Student: The target is a bacterial L,D-TPase catalytic domain-containing protein, with this sequence: MKILIIFYLLLISSISYADNSIDIIVVNKSERILYVVKNDKIIKKYEIALGLNPTGHKKKEGDKKTPEGYYFIDGKNSNSKYFLSLHTSYPNFHDKQVSVKNNVNPGEHIAIHGLPSISILSQHLYSKGVDWTDGCIALNNSDMQELWDLTEEGTQIIIKP

The starting minibinder is: MTKEEIREKYSRNFELYRNSYGDVTEEMLDEFIDFLYDNGLGDLSEGRLNKALYKFRKAYKKR

The predicted pose of the binder on its target:
Amino acid sequence: MKILIIFYLLLISSISYADNSIDIIVVNKSERILYVVKNDKIIKKYEIALGLNPTGHKKKEGDKKTPEGYYFIDGKNSNSKYFLSLHTSYPNFHDKQVSVKNNVNPGEHIAIHGLPSISILSQHLYSKGVDWTDGCIALNNSDMQELWDLTEEGTQIIIKP
Amino acid sequence: MTKEEIREKYSRNFELYRNSYGDVTEEMLDEFIDFLYDNGLGDLSEGRLNKALYKFRKAYKKR
């Protein structure tokens, strides 16, 4: 009882506190642009790289496609081999239902992340706007740091073709 | 706002959230709506609503 009441009060305080984080992430796959939305305005945009097979919605592990649809940021990892990562809710419930019908593993751990932990010269090659991931969304590290600082867990991400 | 007005205002957000998470029941959403109503939080932006729902679900699952 007392623990539940304290947790309830902490939840109210958390929601009532000044909100400096963004509202929505919108990924436009065809443009290779990630848009950051706050108060119904685009406040930032970043160049991104996609999976090596970038056309169409991801359906199975190993297809190297970047998902399309409506997801949420459900994790932040500061100890990533790709600098920083924001974990998405892929596969959502509908993705899982489709994967069962098709008897495939839908894959997991689709994230927004930075560049590989390699030399600065090699990282520069990855930042030339070439798709290189297994399905994740990649930013250069300065953009990834900024996005990380602006993004809370629970933020919606919309991934459009 | 009434509880029903809150439910209608955010009906799309609730639908999308349930499409992401299979453990979100009507009972949980009813309790979330009660929480919003009781605390005068029925006029959150969609961004703030989504973050609030995320935190509420985490709290609800720990019950």

Every structure and binding outcome discussed here is computed rather than measured.

Is R63->V, at the binder's C-terminus, deleterious to binding of the target?

Tutor: No, it is predicted to be neutral. R63 only grazes the target's L4, while valine rests against the target's K2, I3 and L4. Extra contact between chain ends may be too loose to matter. The starting design remains the running best.

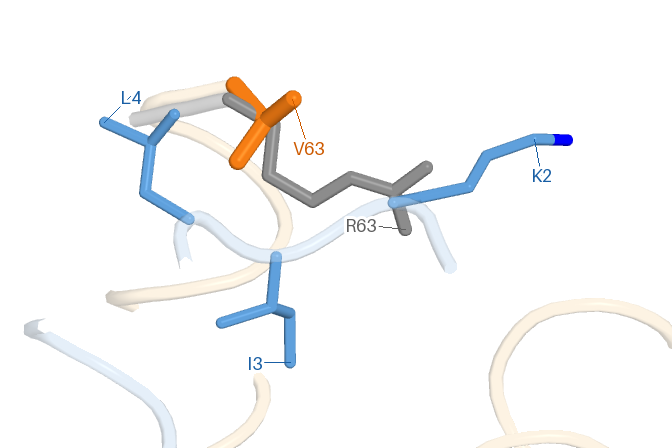
R63->V beside the target's K2, I3 and L4, with the old side chain gray, the new one orange and target residues blue. Each close-up shows one of several predicted models, with close polar atoms joined by dashes; only those that persist from model to model count as bonds in the text.

Student: Would S20->W, in the binder's first helix, help or hurt the interaction?

Tutor: The prediction is that it hurts badly. Serine sits against the target's F72. Tryptophan keeps that contact, reaches the target's N92 and takes over the backbone hydrogen bond that binder N19 made with target F93. Binder N50 also shifts from the target's F72 to Q156. The large ring probably forces its neighbours to rearrange, so we keep serine.

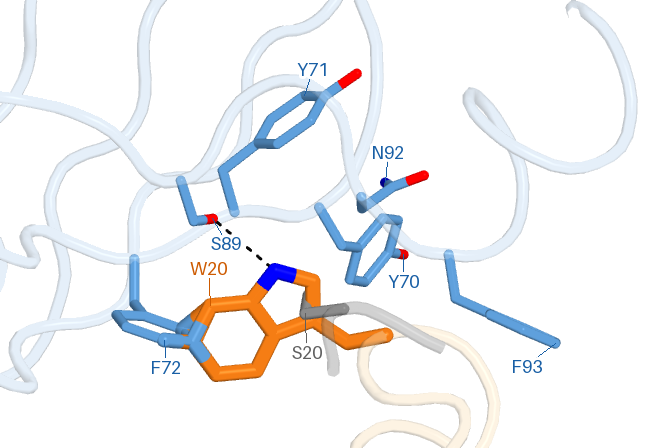
S20->W with the target's F72, S89, N92 and F93.

Student: Compare the Y54->F variant, changed in the third helix, with the running best. Which binds more tightly?

Tutor: The variant, by prediction, and it becomes the running best. Both rings lie against the target's D74, E153 and G154. Removing the hydroxyl costs a hydrogen bond to E153, but two appear elsewhere: binder S20 to target S89, and binder Y21 to target D74. The ring may settle better without its hydroxyl, letting those residues engage.

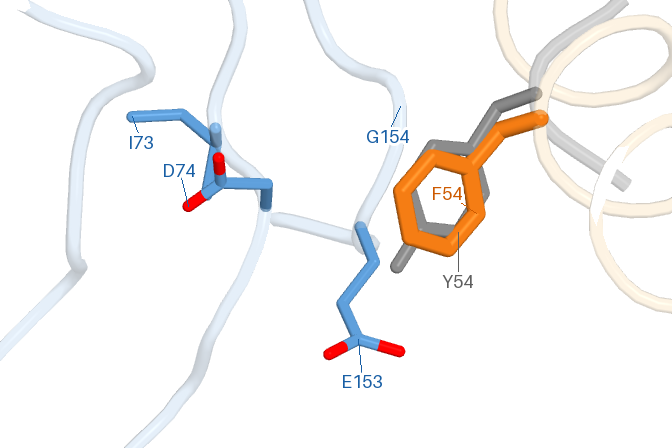
Y54->F with the target's D74, E153 and G154.

Student: Predict the consequence of F54->M for target engagement.

Tutor: Weaker engagement is expected, so F54 stays. Methionine covers the same target residues, D74, E153 and G154. Binder K58 gains a hydrogen bond to the D74 backbone, but binder S20 loses its bond to target S89. In this design, a flexible chain may support the surrounding contacts less well than a rigid ring.

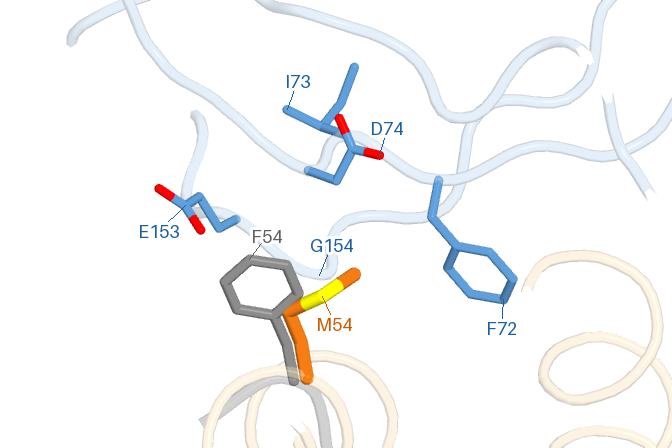
F54->M with the target's D74, E153 and G154.

Student: Is L16->W, in the first helix, deleterious to binding?

Tutor: Yes, it is predicted to be deleterious, and leucine stays. In the running best, L16 touches the target's Y70 and F72. Tryptophan keeps Y70 but trades F72 for Q156, and the hydrogen bonds from binder S20 and Y21 to target S89 and D74 disappear. The larger side chain seems to unsettle this part of the interface.

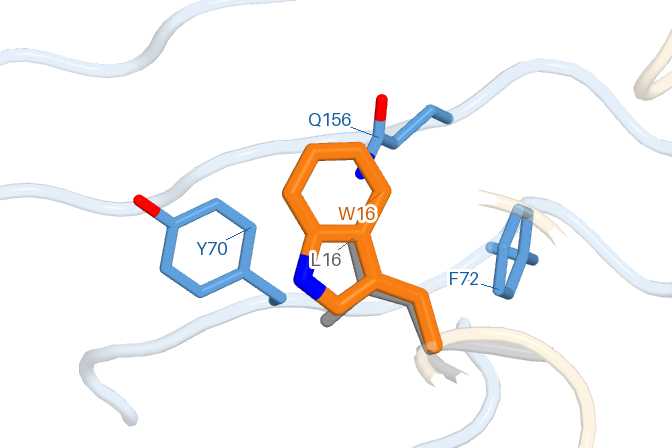
L16->W with the target's Y70, F72 and Q156.

Student: Would L16->M help or hurt?

Tutor: It is expected to hurt, so we pass it over. Methionine holds the target's Y70 but lets go of F72. The same two hydrogen bonds vanish, as does the salt bridge from binder K51 to target D23, although K51 now touches target G154. Since methionine is close to leucine in size, I infer that leucine's branched shape matters here.

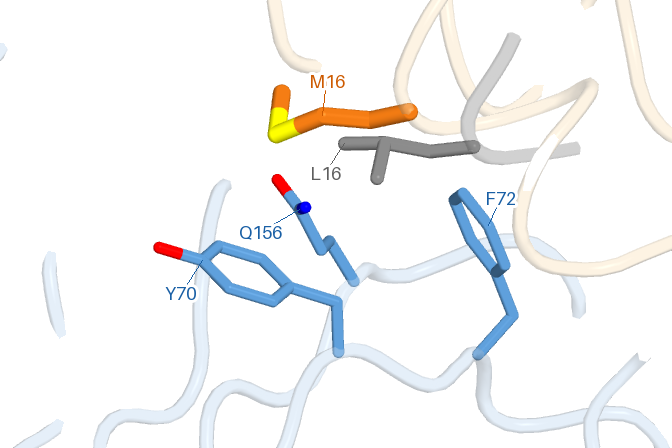
L16->M with the target's Y70, F72 and Q156.

Student: Next door, compare Y17->F with the running best. Which binds more tightly?

Tutor: The variant has the tighter predicted binding and becomes the running best, now carrying F17 and F54. Either ring rests on the target's F72, and the tyrosine hydroxyl has no hydrogen bond with the target to lose. Binder Y21 now also meets F72, suggesting that the aromatic rings cluster more snugly.

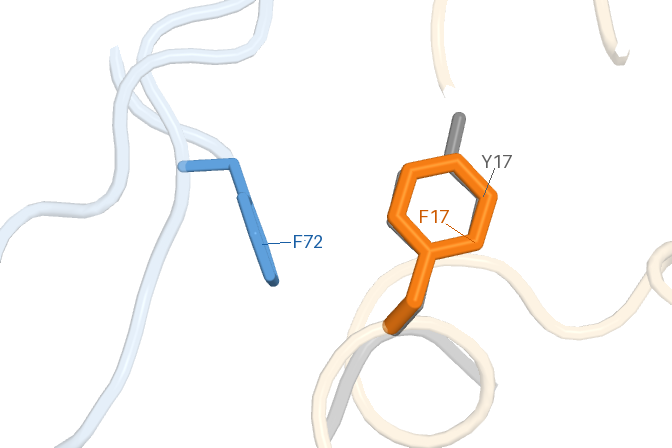
Y17->F with the target's F72.

Student: Predict the consequence of G22->P, in the loop after the first helix.

Tutor: Engagement is computed to be stronger, and P22 joins the running best. Glycine makes no lasting contact, whereas proline lies against the target's F93. Proline rings pair well with aromatic faces, and proline also restricts the backbone. Either the new contact or a steadier loop could account for the gain.

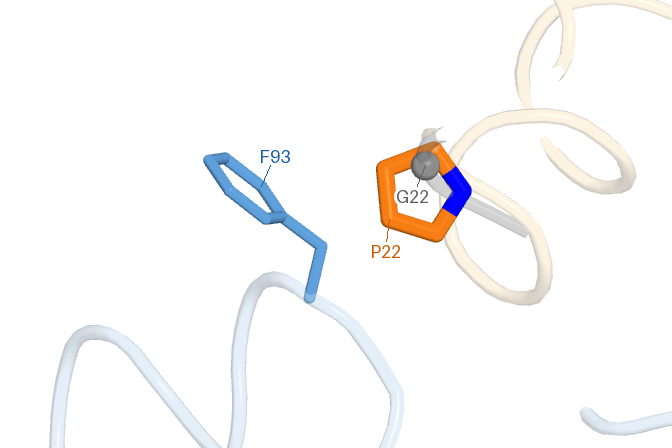
G22->P with the target's F93.

Student: Is F35->L, in the second helix, deleterious to binding?

Tutor: No, it looks neutral in the prediction, and we keep F35. Phenylalanine spans Y8, L11, I12 and I15 on a target helix, while leucine reaches only I12. Binder N39 also loses its hydrogen bond to Y8. Binder F56 picks up contact with Y8, which may partly compensate.

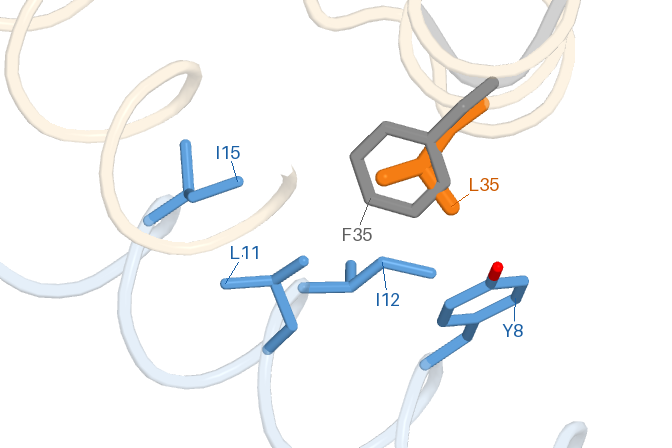
F35->L with the target's Y8, L11, I12 and I15.

Student: Would Y21->N, in the loop beside the proline, help or hurt?

Tutor: It is predicted to hurt, so Y21 stays. Tyrosine touches the target's F72 and S89 and hydrogen-bonds to its D74. Asparagine holds none of these, and binder P22 also comes away from target F93. Although it can form hydrogen bonds, asparagine is probably too short to bridge this patch.

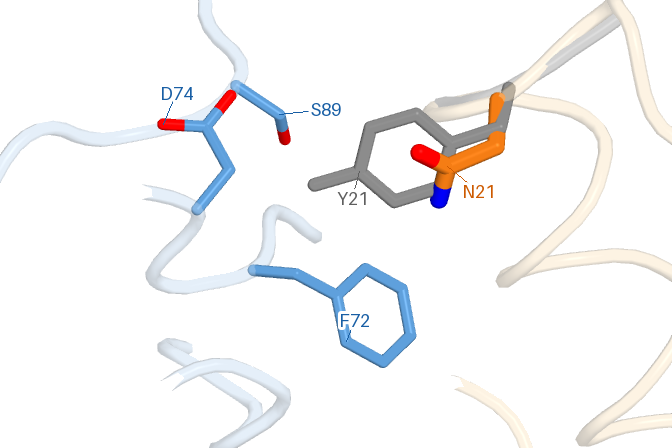
Y21->N with the target's F72, D74 and S89.

Student: Compare F56->V, in the third helix, with the running best. Which binds more tightly?

Tutor: The running best, by a wide predicted margin, so it stands. F56 leans on the target's L11, and valine touches both L11 and F7. However, binder F35 and N39 lose target I12, and binder R48 loses its hydrogen bond to the backbone of target I15. New contacts from binder F32 and R63 do not make up for it. The large ring may keep the binder's helices properly arranged around the target helix.

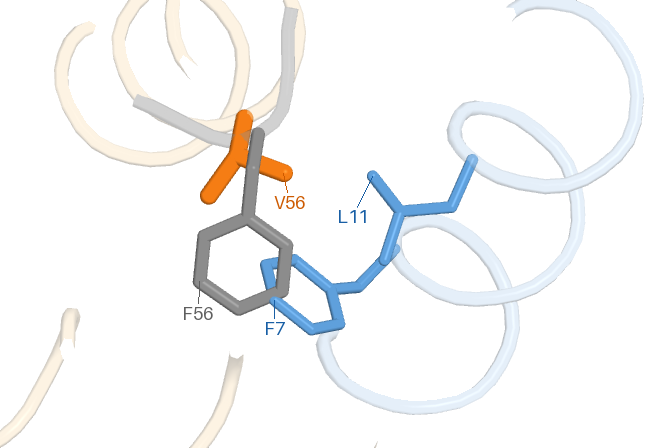
F56->V with the target's F7 and L11.

Student: Predict the consequence of A59->E, further along that helix.

Tutor: The prediction is for essentially no change, and alanine stays. Both side chains touch the target's F7. Binder F56 gains contact with F7, while binder L16 loses target F72 and binder N39 loses its bond to target Y8. The position may be exposed enough for glutamate's charge to stay in water.

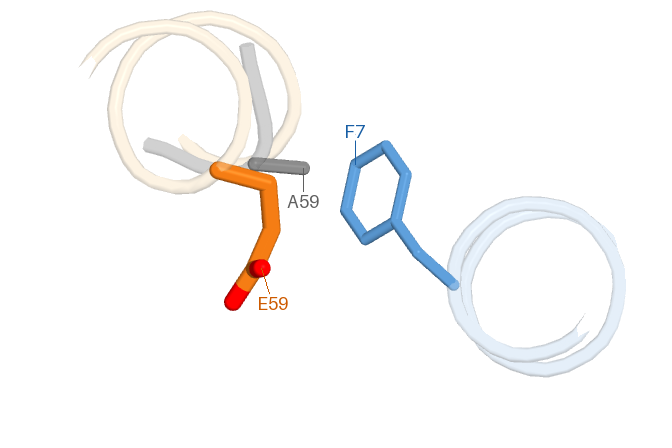
A59->E with the target's F7.

Student: Now that the binder carries F17 and P22, is F54->M deleterious?

Tutor: No, this time it is predicted to be neutral, and F54 is retained. Methionine again covers the target's D74, E153 and G154, and binder K51 adds contact with G154. Binder S20 now keeps its hydrogen bond to target S89. Perhaps the two intervening substitutions steady that region, though this candidate cannot separate their effects. A substitution's cost can depend on the rest of the design.

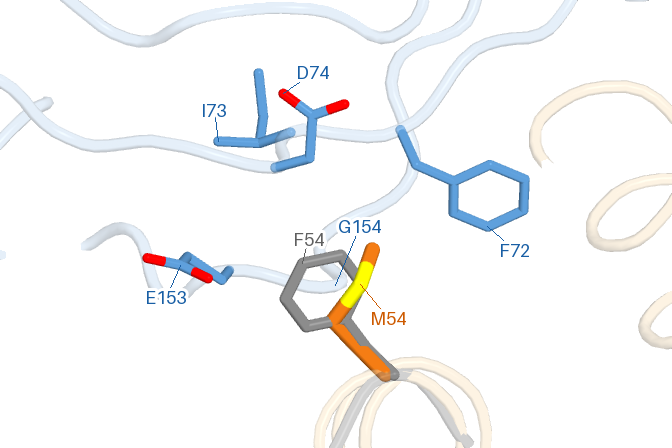
F54->M in the binder carrying F17 and P22, with the target's D74, E153 and G154.

Student: Would A59->I help or hurt?

Tutor: Neither, really, according to the prediction, so A59 remains. Isoleucine extends alanine's contact with the target's F7 to Y8 and L11. Binder F56 also reaches Y8, but binder N39 loses its hydrogen bond there. With small, charged and hydrophobic residues faring alike, this seems a permissive position.

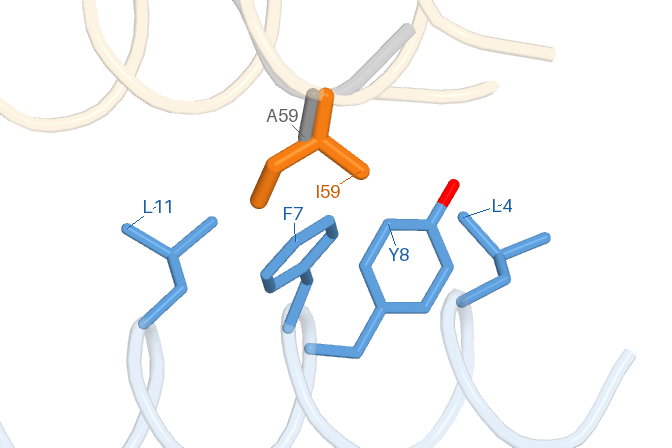
A59->I with the target's F7, Y8 and L11.

Student: Compare K51->L, in the third helix, with the running best. Which binds more tightly?

Tutor: The running best is predicted to bind far more tightly, and we keep it. Lysine hydrogen-bonds to the target's S21 and the backbone of I22, forms a salt bridge with D23 and lies along E152. Leucine merely brushes the target's A18, E152 and E153, and binder L16, Y21 and N39 each lose a contact too. This polar, acidic site appears to need a long side chain with a positive tip.

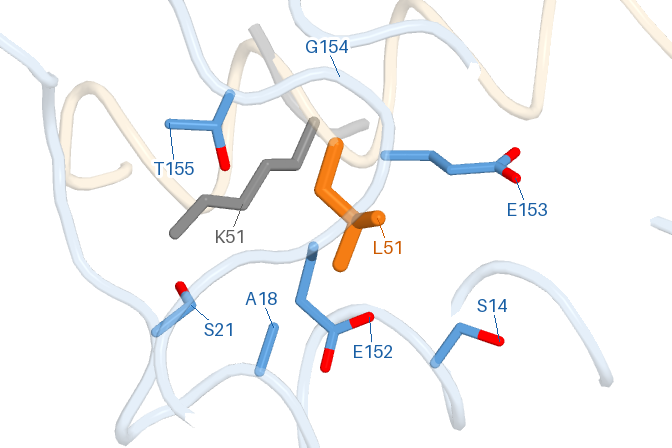
K51->L with the target's A18, S21, E152 and E153.

Student: Predict the consequence of F17->Q.

Tutor: Weaker engagement is expected, so F17 stays. Glutamine still touches the target's F72, but binder P22 loses target F93 and binder K58 loses its salt bridge to target E153. A flexible, polar side chain is probably a poorer partner for F72 than another ring, and may give the nearby loop less support.

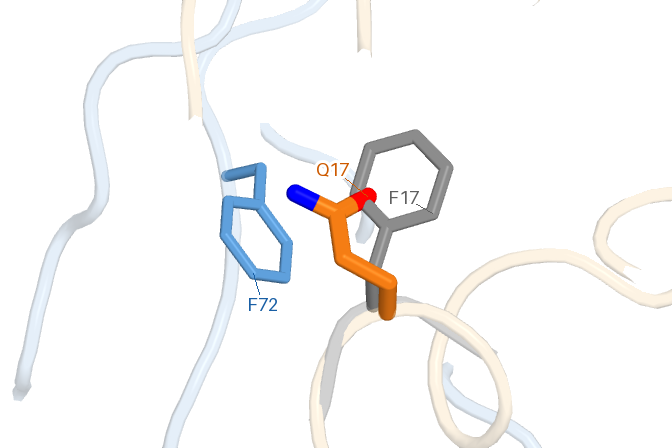
F17->Q with the target's F72.

Student: Is K55->S, in the third helix, deleterious to binding?

Tutor: Yes, the prediction says so, and lysine stays. Its hydrocarbon stem lies on the target's L11, and it also makes a hydrogen bond to S14 and a salt bridge with E152. Serine only skims the target's F7 and L11, apparently too short for either role. A new salt bridge from binder R48 to target D19 does not offset the loss.

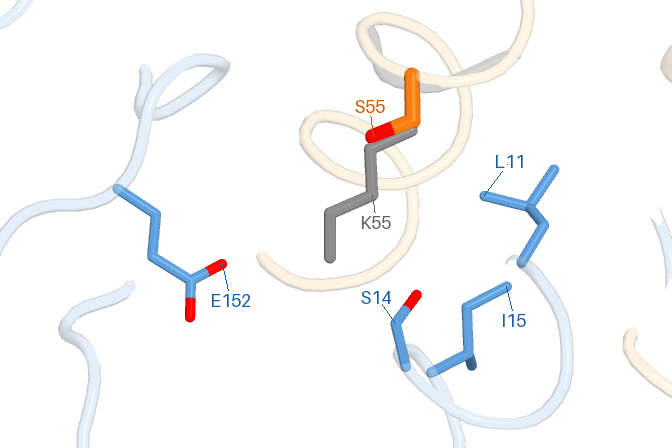
K55->S with the target's L11, S14 and E152.

Student: Would Y21->R help or hurt?

Tutor: It is predicted to hurt severely, so we keep tyrosine. Arginine forms a salt bridge with the target's D74 but gives up tyrosine's contacts with target F72 and S89. Asparagine lost those too, which suggests that the ring's fit matters and that charge pairing cannot replace it. The contacts do not explain why arginine fares worse than asparagine.

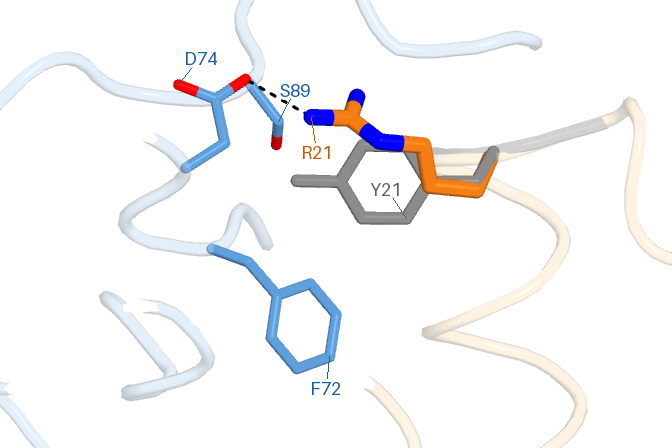
Y21->R with the target's F72, D74 and S89.

Student: Compare F17->L with the running best. Which binds more tightly?

Tutor: The running best, by a large predicted margin, so F17 stays. Leucine still meets the target's F72, but binder Y21 loses target F72 and S89, and binder N19 loses its hydrogen bond to the backbone of target H94. Even glutamine costs less, so hydrophobicity alone is not enough. A flat ring here may help position Y21.

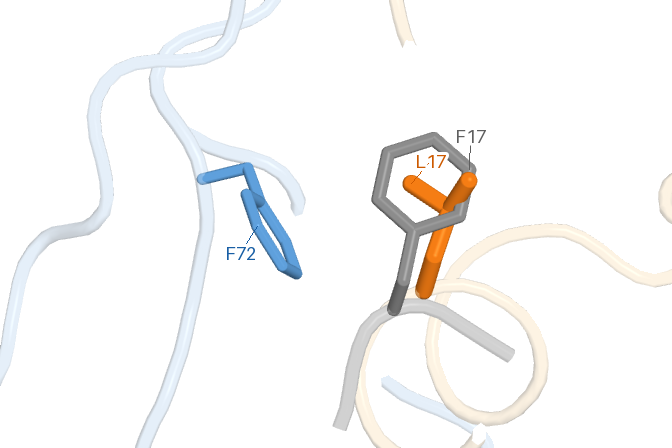
F17->L with the target's F72.

Student: Which design comes out best overall?

Tutor: The one carrying Y54->F, Y17->F and G22->P, which is predicted to bind far better than the start, with a confidently modelled interface.

Its sequence is: MTKEEIREKYSRNFELFRNSYPDVTEEMLDEFIDFLYDNGLGDLSEGRLNKALFKFRKAYKKR

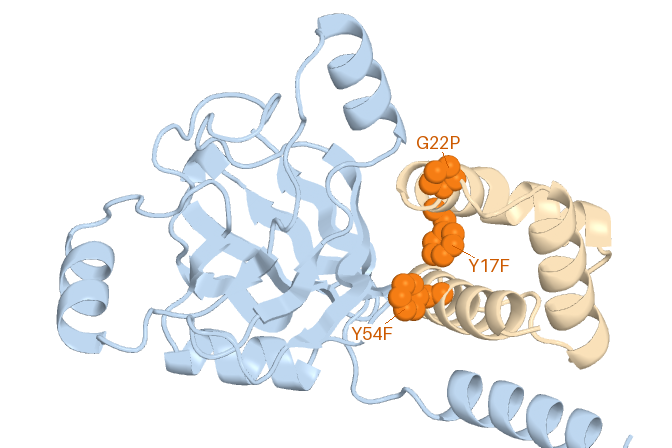
The whole final complex, with the target pale blue, the binder pale orange and the side chains that differ from the start as orange spheres.

Student: What does this target want from a binder?

Tutor: Around the target's Y70, F72 and F93, the predictions favor closely fitted side chains on the binder: leucine at 16, phenylalanine at 17, a small serine at 20, tyrosine at 21 to reach target D74, and proline at 22. Against the target's D74, E153 and G154, they favor phenylalanine at 54, with methionine tolerated only in the later design.

They also favor long, positive side chains facing the target's acidic residues, with binder K51 reaching D23 and binder K55 reaching E152. Beside the hydrophobic target helix that includes L11, they favor a large ring at binder position 56. Binder positions 35, 59 and 63 tolerate the substitutions tried, with no gain.

The predictions argue against bulk at binder positions 16 and 20, removing the rings at 17, 21 and 56, and replacing the lysines at 51 and 55 with shorter, uncharged residues. They favor substitutions that keep the neighbouring contacts in place, since a new contact or salt bridge alone often brings no benefit.